# Fitting a minibinder to tubulin-specific chaperone A

The surface we are looking at is a stretch of helices on tubulin-specific chaperone A from Russulaceae. It is rich in charged side chains, with leucine, methionine and aromatic rings lying among them, and a two-helix minibinder of 65 residues covers it.

Here is the target: MSDSAATRRQLKIKAGVVKRYQKELALYRTEVVENERKLRSFTDTAASTNEGESWDVRNAASLVRESENMVRDTTTRLERAAGELEDLLKSAKRNAELEQDPQLRNAETVLAAVSSA

And here is the starting binder: MSMKEVLIENLIKIIERILEHIRDYLDYVAENGGEIDPDAAENVMDAIGRLARRFSRVFKILKSS

Computed backbone of the complex, before any changes:
């Protein structure tokens, strides 16, 4: 495999990893919002029925914490993966054979989406 | 919807996400002529592992409710 072909392959793989983490992060952020709504609903129900300790409220709170932990973990993984892709992209831009390569353009697009998030 | 139903819905969604990762990975392998990249495979397996551990934690909440 040529050096340019190897770099092209690595750009594709690392961009895919970044895109996957970005998709996962968006999903977990949506889950936090959904689980917070459920927690509020169960909290309102517990207040209206005068229940001082509600297993439903505690369990809904646990789901919020689970989603928040996933957001935090996925954010860290995304940052690490994006840094690796950025380093590879900088190296790849020094290779004239890759200047117009679609995988180089894709990596730029993927990194731009991460920075704007 | 009861809290138990919420937990079961979440467990089902976790399974669906695991299957999505598997499907996406197999589509990637097919697109690349069946070639297995160790780094791509490891990333997918790590994602599935994290979801399996999440499944276990949510199931423990359901079991205790």
């Amino acid at each position: 495999m040529s050096d340019s072909a190897a770099t092209r392959r690595q750009l594709k793989i690392k961009a895919g990893v970044v895109k996957r983490y970005q998709k996962e992060l968006a999903l977990y952020r949506t889950e936090v919002v959904e689980n917070e709504r459920k927690l509020r609903s169960f909290t309102d129900t517990a207040a209206s029925t005068n229940e001082g300790e509600s297993w439903d409220v505690r369990n809904a709170a646990s789901l919020v914490r689970e989603s928040e932990n996933m957001v935090r973990d996925t954010t860290t993984r995304l940052e690490r993966a994006a840094g690796e892709l950025e380093d590879l992209l900088k190296s790849a831009k020094r290779n004239a054979e890759l200047e117009q390569d679609p995988q180089l353009r894709n990596a730029e697009t993927v990194l731009a989406a991460v920075s704007s998030a | 919807m009861s809290m138990k139903e919420v937990l079961i819905e979440n467990l089902i969604k976790i399974i669906e996400r695991i299957l999505e990762h598997i499907r996406d990975y197999l589509d990637y392998v097919a697109e690349n002529g069946g070639e297995i990249d160790p780094d791509a495979a490891e990333n997918v397996m790590d994602a599935i592992g994290r979801l399996a551990r999440r499944f276990s934690r949510v199931f423990k909440i359901l079991k205790s409710s």

The structures and outcomes you will see all come from computation, and none has been measured in an experiment. Each mutant is made from the running best and compared with it, beginning with the starting binder.

## The acidic patch and the binder's N-terminal end

Our first mutant changes binder Glu9 to Asp, Glu35 to Gln, Arg54 to Gln and Arg57 to Tyr. Glu9 pairs with target Lys38, and Glu35 has no lasting partner. Arg54 lies against target Tyr28 and Met70 and pairs with Glu31, while Arg57 pairs with target Glu66.

After these substitutions, the binder is predicted to hold on far more loosely than the running best. It cannot be placed reliably, so we have no new contacts to read. Removing both arginines from an acidic patch is a plausible cause.

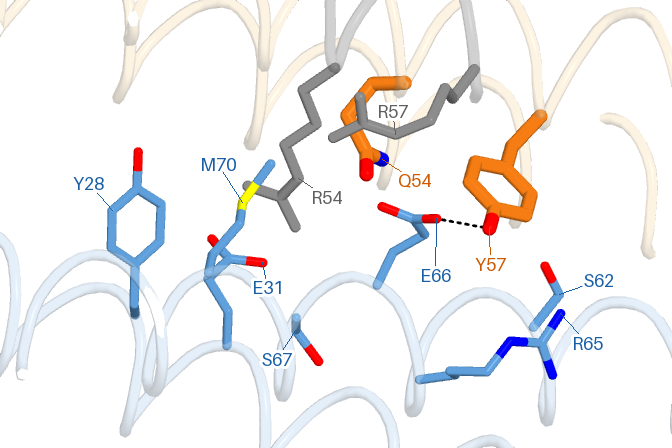
Binder Arg54 to Gln and Arg57 to Tyr near target Tyr28, Glu31, Glu66 and Met70, with old side chains gray, new ones orange and target residues blue. In every panel, a dashed line is a polar contact in that particular model; the description keeps to bonds found in a majority of the models.

Now take binder Met3 to Arg. The methionine nestles among target Phe42, Asp56, Asn59 and Ala60. The computed result for binding is a loss. The arginine rests against target Trp55 instead, which suggests that a charged tip fits poorly where the flexible, nonpolar methionine sits.

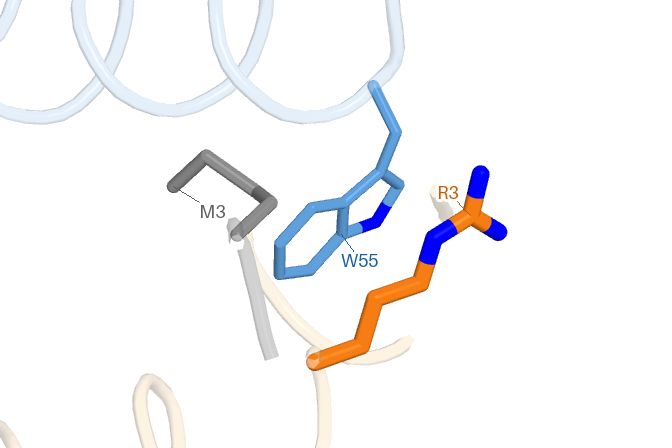
Binder Met3 to Arg near target Trp55, with the old binder laid onto the new pose.

Binder Arg17, which touches target Leu27 and forms a salt bridge with Glu31, goes to Lys. Predicted binding resembles that of the running best. Lysine keeps the bridge and gives up the leucine contact, so that contact seems dispensable. We stay with arginine.

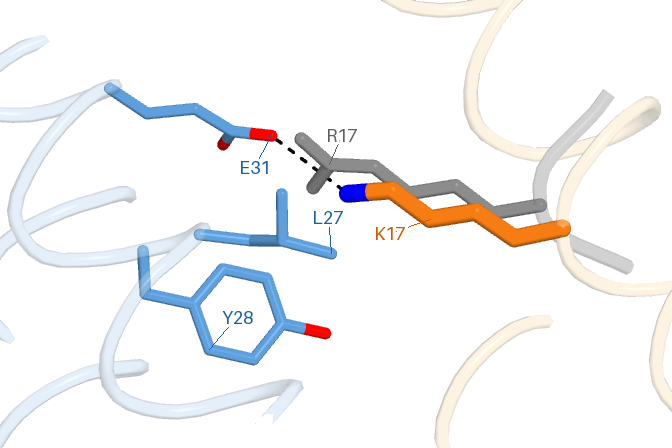
Binder Arg17 to Lys beside target Leu27, Tyr28 and Glu31.

Next come binder Lys4 to Arg, Asn10 to Gln, Lys13 to Arg and Arg53 to Glu. Asn10 touches target Leu63, Lys13 grazes target Glu34, and the others have no regular partner. After these substitutions, the binder is expected to hold on more tightly, and all four are carried forward.

Gln10 keeps the leucine contact, and Arg13 forms a salt bridge with target Glu34. On the second helix, binder Asp46 now pairs with target Arg77, and binder Arg50 with target Asp73. Better charge pairing may explain the gain, though we cannot credit any one substitution.

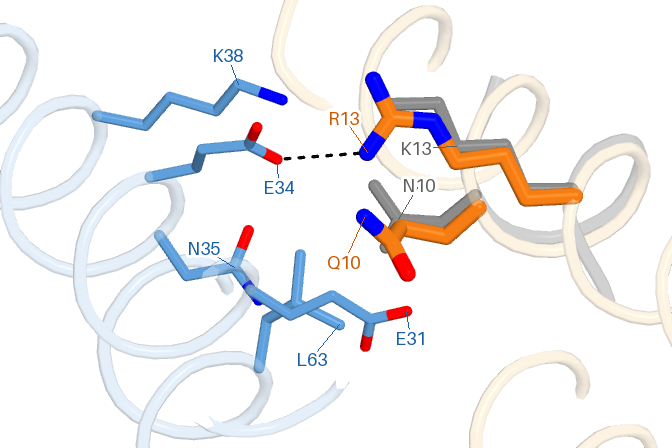
Binder Asn10 to Gln and Lys13 to Arg near target Glu31, Glu34, Lys38 and Leu63.

## Around the target's Phe42 and Leu63

This mutant changes binder Val6 to Met and Asn43 to Asp. Val6 sits against target Lys38 and Phe42, and Asn43 against target Val17. When we examine binding, the prediction is a large loss relative to the running best. Both new residues keep those neighbors, and Asp43 even adds a salt bridge to target Arg20. The contacts do not explain this one.

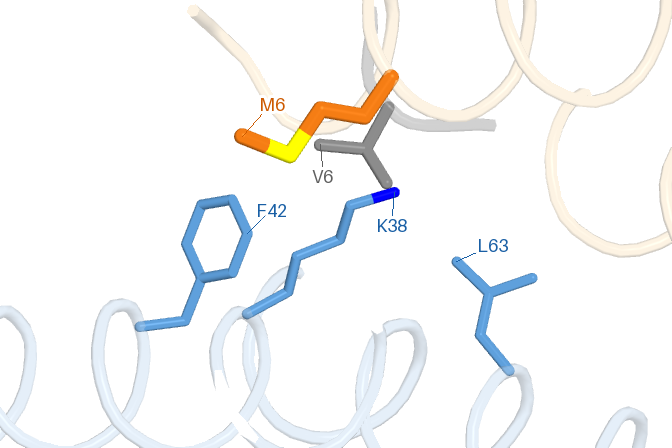
Binder Val6 to Met beside target Lys38, Phe42 and Leu63.

What about binder Leu7 to Tyr with Arg17 to Glu? Leu7 meets target Leu63, and Arg17 pairs with target Glu31. Modelled binding is much like that of the running best, which stays in place.

Tyr7 still meets the leucine and adds a hydrogen bond to the backbone of target Asn59. Glu17 trades its salt bridge for a hydrogen bond to target Tyr28. These contacts, along with new salt bridges elsewhere on the first helix, may offset the charge reversal.

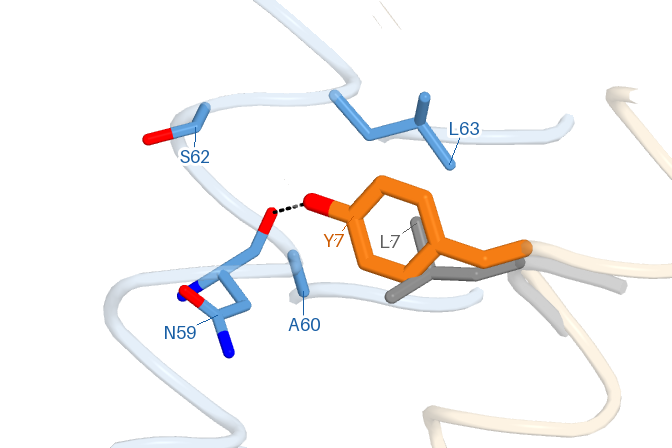
Binder Leu7 to Tyr near target Asn59, Ala60, Ser62 and Leu63.

Here we have binder Met3 to Arg, Glu9 to Met, Leu51 to Val and Ser65 to Asp. Met3 occupies its niche by target Phe42, while the others only brush target Lys38, Tyr28 and Asn59, respectively. With these changes, the predicted hold is far looser than the running best's.

Arg3 pairs with target Asp56, Asp65 makes a backbone hydrogen bond with target Trp55, and Met9 and Val51 find no partner. Binder positions 3 and 6 both lose target Phe42, and the polar contacts probably fail to replace that packing.

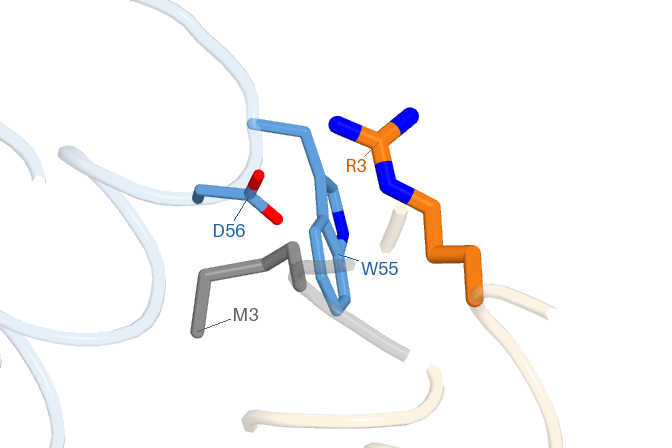
Binder Met3 to Arg near target Trp55 and Asp56, with the old binder laid onto the new pose.

## Along the binder's second helix

Consider binder Asn43 to Leu, Asp46 to Asn, Arg50 to Ala and Ser64 to Leu. Asn43 touches target Val17, Asp46 pairs with target Arg77, and Ser64 skims target Trp55. Arg50 bridges to target Glu24 and Asp73, hydrogen-bonds to Thr74 and lies against Arg77.

For binding, the computed result is a loss. Leu43 keeps its neighbor, but Asn46 hardly reaches target Arg77, and Ala50 and Leu64 make no lasting contact. Dismantling the charged network is the likeliest cause.

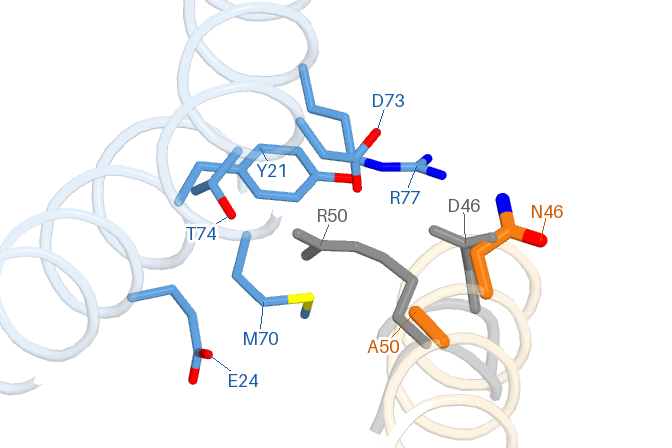
Binder Arg50 to Ala and Asp46 to Asn near target Glu24, Asp73, Thr74 and Arg77.

Binder Ile61, resting on target Asn59 and Ser62, goes to Leu. Predicted binding is level with the running best. Leucine retains only the serine contact, so this spot appears to tolerate a change of shape. Isoleucine stays.

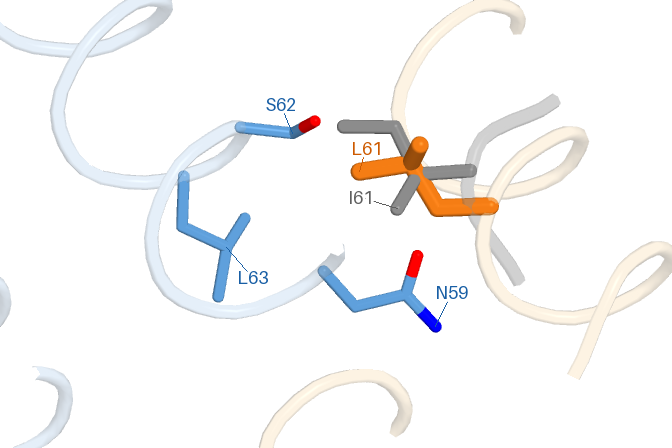
Binder Ile61 to Leu beside target Asn59, Ser62 and Leu63.

Now binder Arg54 goes to His. In the running best, this arginine bridges to target Glu31 and Glu66, hydrogen-bonds to Ser67 and lies against Met70. After the substitution, the binder is predicted to hold on more tightly, and we carry His54 forward.

Histidine sits against target Glu66 and Met70 and hydrogen-bonds to that glutamate, while binder Arg13 picks up target Glu31. Perhaps the compact ring fits with less loss of side-chain freedom, and another arginine can take over the charge pairing.

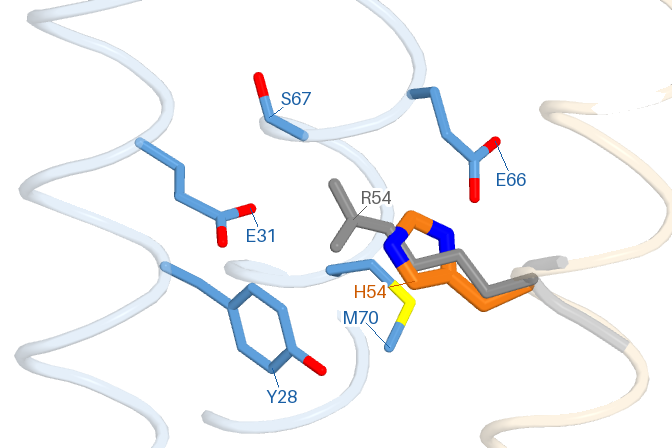
Binder Arg54 to His among target Tyr28, Glu31, Glu66, Ser67 and Met70.

## Beside the target's Tyr28 and Leu63

The next mutant combines binder Arg17 to His with Leu51 to Tyr. Arg17 pairs with target Glu31, and Leu51 just reaches target Tyr28. The modelled effect on binding is a loss relative to the running best.

His17 touches target Leu27, and Tyr51 settles against target Tyr28. But target Glu31 loses its bridges to both binder positions 13 and 17, which may outweigh the added packing.

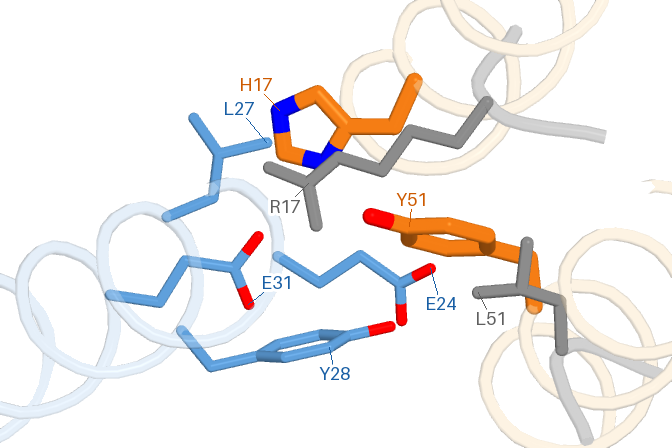
Binder Arg17 to His and Leu51 to Tyr near target Glu24, Leu27, Tyr28 and Glu31.

Take binder Leu7 to Ile with Ser65 to Ala. Leu7 lies against target Leu63, and Ser65 grazes target Asn59. Predicted binding trails the running best by a wide margin, and no dependable arrangement of the complex emerges. Isoleucine branches close to the backbone, unlike leucine or the tyrosine tolerated earlier, and might fit this helix poorly. With Ser65 also changed, that remains a guess.

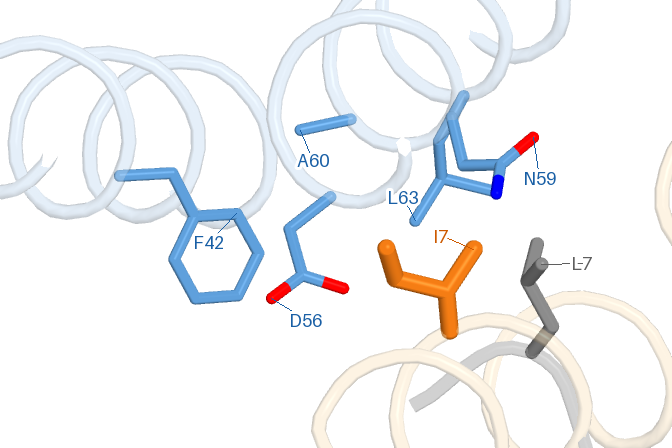
Binder Leu7 to Ile near target Phe42, Asn59, Ala60 and Leu63.

## Facing the target's Glu66

Binder Arg57 lies along target Glu66 and forms a salt bridge with it. After Arg57 to Ile, the binder is expected to hold on more loosely than the running best. Isoleucine still touches the glutamate but cannot pair with its charge, which suggests that packing alone is not enough here.

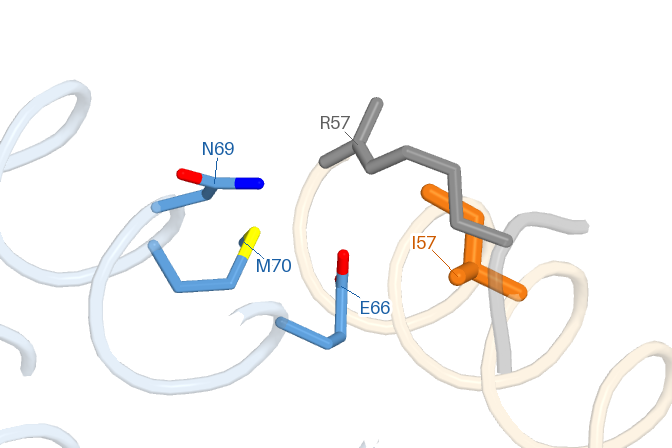
Binder Arg57 to Ile beside target Glu66, Asn69 and Met70.

Now we have binder Asp24 to Leu, Arg57 to Leu, Ser64 to Asp and Ser65 to Pro. Asp24 has no regular partner, Arg57 pairs with target Glu66, and the serines brush the target around Trp55 and Asn59. The computed result is a large loss of binding.

Leu57 touches the glutamate, Pro65 meets target Trp55, and Leu24 and Asp64 engage nothing. The missing salt bridge probably contributes, as may the loss of target Glu31 by binder Gln10 and Arg13.

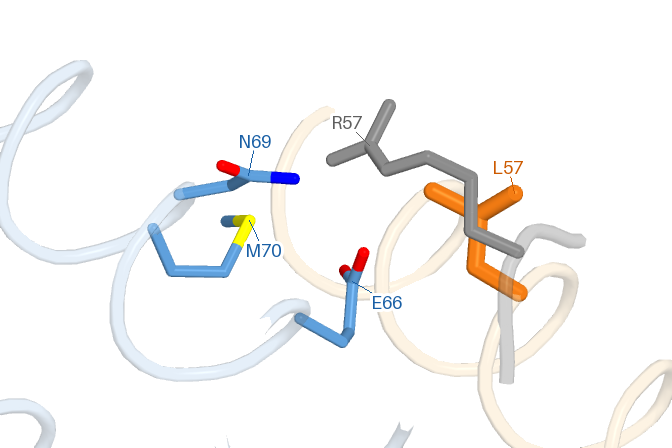
Binder Arg57 to Leu beside target Glu66, Asn69 and Met70.

Here binder Gln10 goes to Lys and Arg57 to Thr. The glutamine hydrogen-bonds to target Glu31, and the arginine pairs with target Glu66. Modelled binding falls far behind the running best. The binder shifts, Lys10 only skims target Asn35, Lys38 and Leu63, and Thr57 is out of contact. Losing a polar anchor on each helix may let it slide.

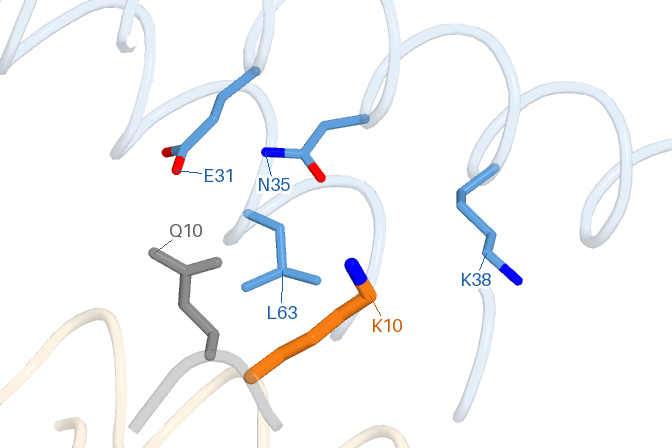
Binder Gln10 to Lys near target Glu31, Asn35, Lys38 and Leu63.

## Between the target's Tyr21 and Arg77

This mutant changes binder Tyr25 to Phe and Arg50 to Trp. Tyr25 makes no lasting contact. Arg50 bridges to target Glu24 and Asp73 and contacts Met70 and Thr74, but also lies against the positively charged Arg77. After these substitutions, the predicted hold is tighter, and both join the running best.

Trp50 spreads across target Tyr21, Met70, Asp73, Thr74 and Arg77, with a hydrogen bond to Asp73. Its broad, neutral ring plausibly adds packing while removing repulsion. Phe25 stays out of contact, although we cannot exclude a contribution from it.

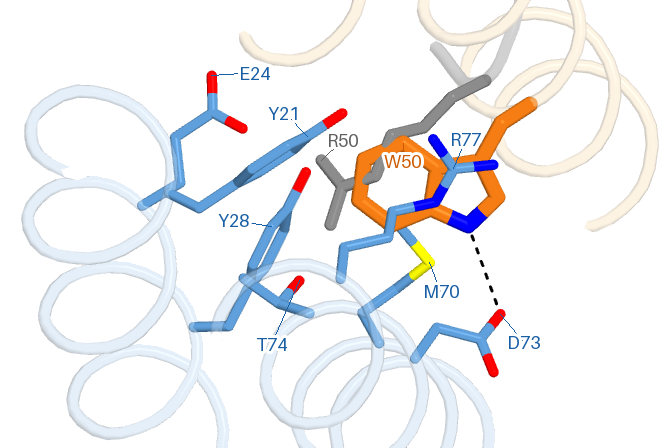
Binder Arg50 to Trp among target Tyr21, Met70, Asp73, Thr74 and Arg77.

Next are binder His21 to Asn and Asp46 to Lys. His21 sits against target Arg20, Tyr21 and Glu24, hydrogen-bonding to the glutamate, and Asp46 pairs with target Arg77. The prediction for binding is a large loss, with the binder's placement too uncertain to show contacts. Lysine could repel the target's arginine, and asparagine could fill too little of the histidine's space.

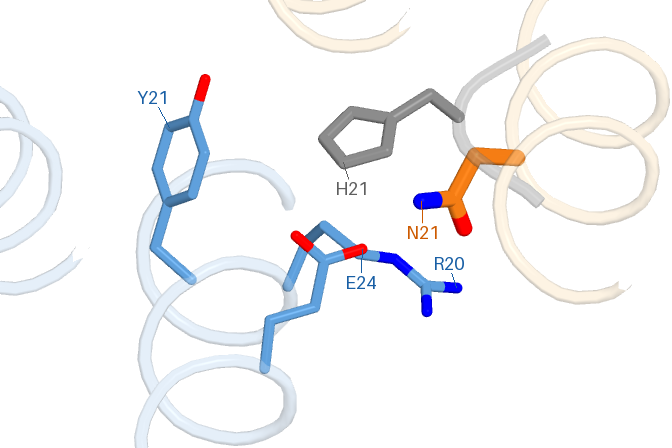
Binder His21 to Asn near target Arg20, Tyr21 and Glu24, with the mutant laid onto the earlier design's pose.

Binder Trp50, covering the patch around target Tyr21 and Met70, now goes to Glu. Computed binding trails that of the running best. Glutamate pairs with target Arg77 and still touches Met70, but it loses Tyr21 and Thr74 and sits near the negative Asp73. Either charge meets a like charge in this patch, which may be why a large neutral ring suits it.

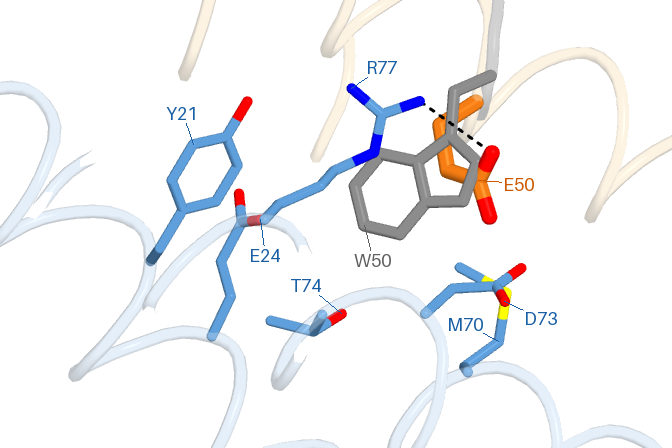
Binder Trp50 to Glu among target Tyr21, Met70, Asp73, Thr74 and Arg77.

## The binder's loop and C-terminal end

Consider binder Asp37 to Glu with Ile61 to Met. Asp37 hydrogen-bonds to target Gln10 and touches Ile13, while Ile61 rests on target Asn59 and Ser62. With these substitutions, the binder is predicted to hold on about as tightly as the running best, so neither is kept.

Glu37 keeps its partners and adds a salt bridge to target Arg9, and Met61 exchanges target Asn59 for Leu63. Both sites seem to accept side chains of similar chemistry.

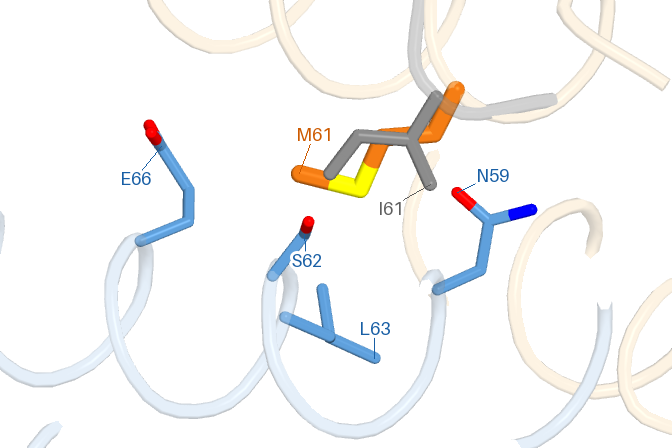
Binder Ile61 to Met near target Asn59, Ser62, Leu63 and Glu66.

## The whole interface

The best design overall is this one: MSMREVLIEQLIRIIERILEHIRDFLDYVAENGGEIDPDAAENVMDAIGWLAEHFSRVFKILKSS

It carries Lys4 to Arg, Asn10 to Gln, Lys13 to Arg, Tyr25 to Phe, Arg50 to Trp, Arg53 to Glu and Arg54 to His. It is predicted to bind far better than the starting binder, and its interface is modelled with confidence.

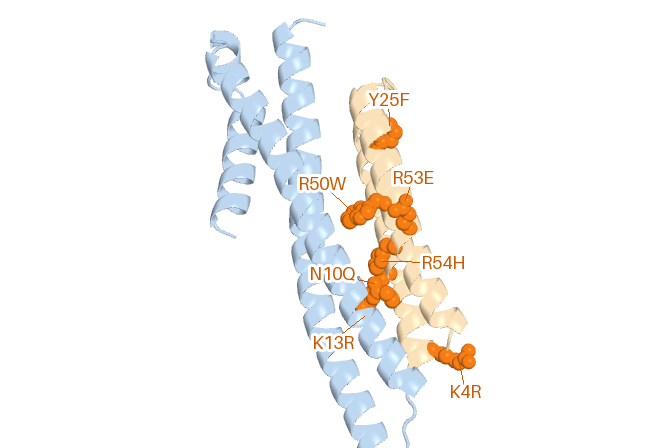
The final complex, with the target pale blue, the binder pale orange and the side chains that differ from the start as orange spheres.

So what does this target want? On the binder's first helix, the predictions favor nonpolar Met3 and Leu7 by target Phe42 and Leu63. They favor hydrogen-bonding Gln10 and positive Arg13 facing target Glu31 and Glu34, and they support keeping the His21 ring by target Glu24, though that evidence comes from combined substitutions.

On the second helix, they favor an acid at 46 opposite target Arg77, a broad neutral ring at 50, a compact hydrogen-bonding ring at 54, and arginine at 57 to pair with target Glu66. Binder positions 17, 37 and 61 allow some latitude.

The predictions argue against arginine at binder position 3, glutamate at 50 and an uncharged residue at 57. More tentatively, they also argue against isoleucine at 7 and against leaving target Glu31 without a partner. An added salt bridge is no guarantee of improvement, especially when it costs the binder nonpolar packing.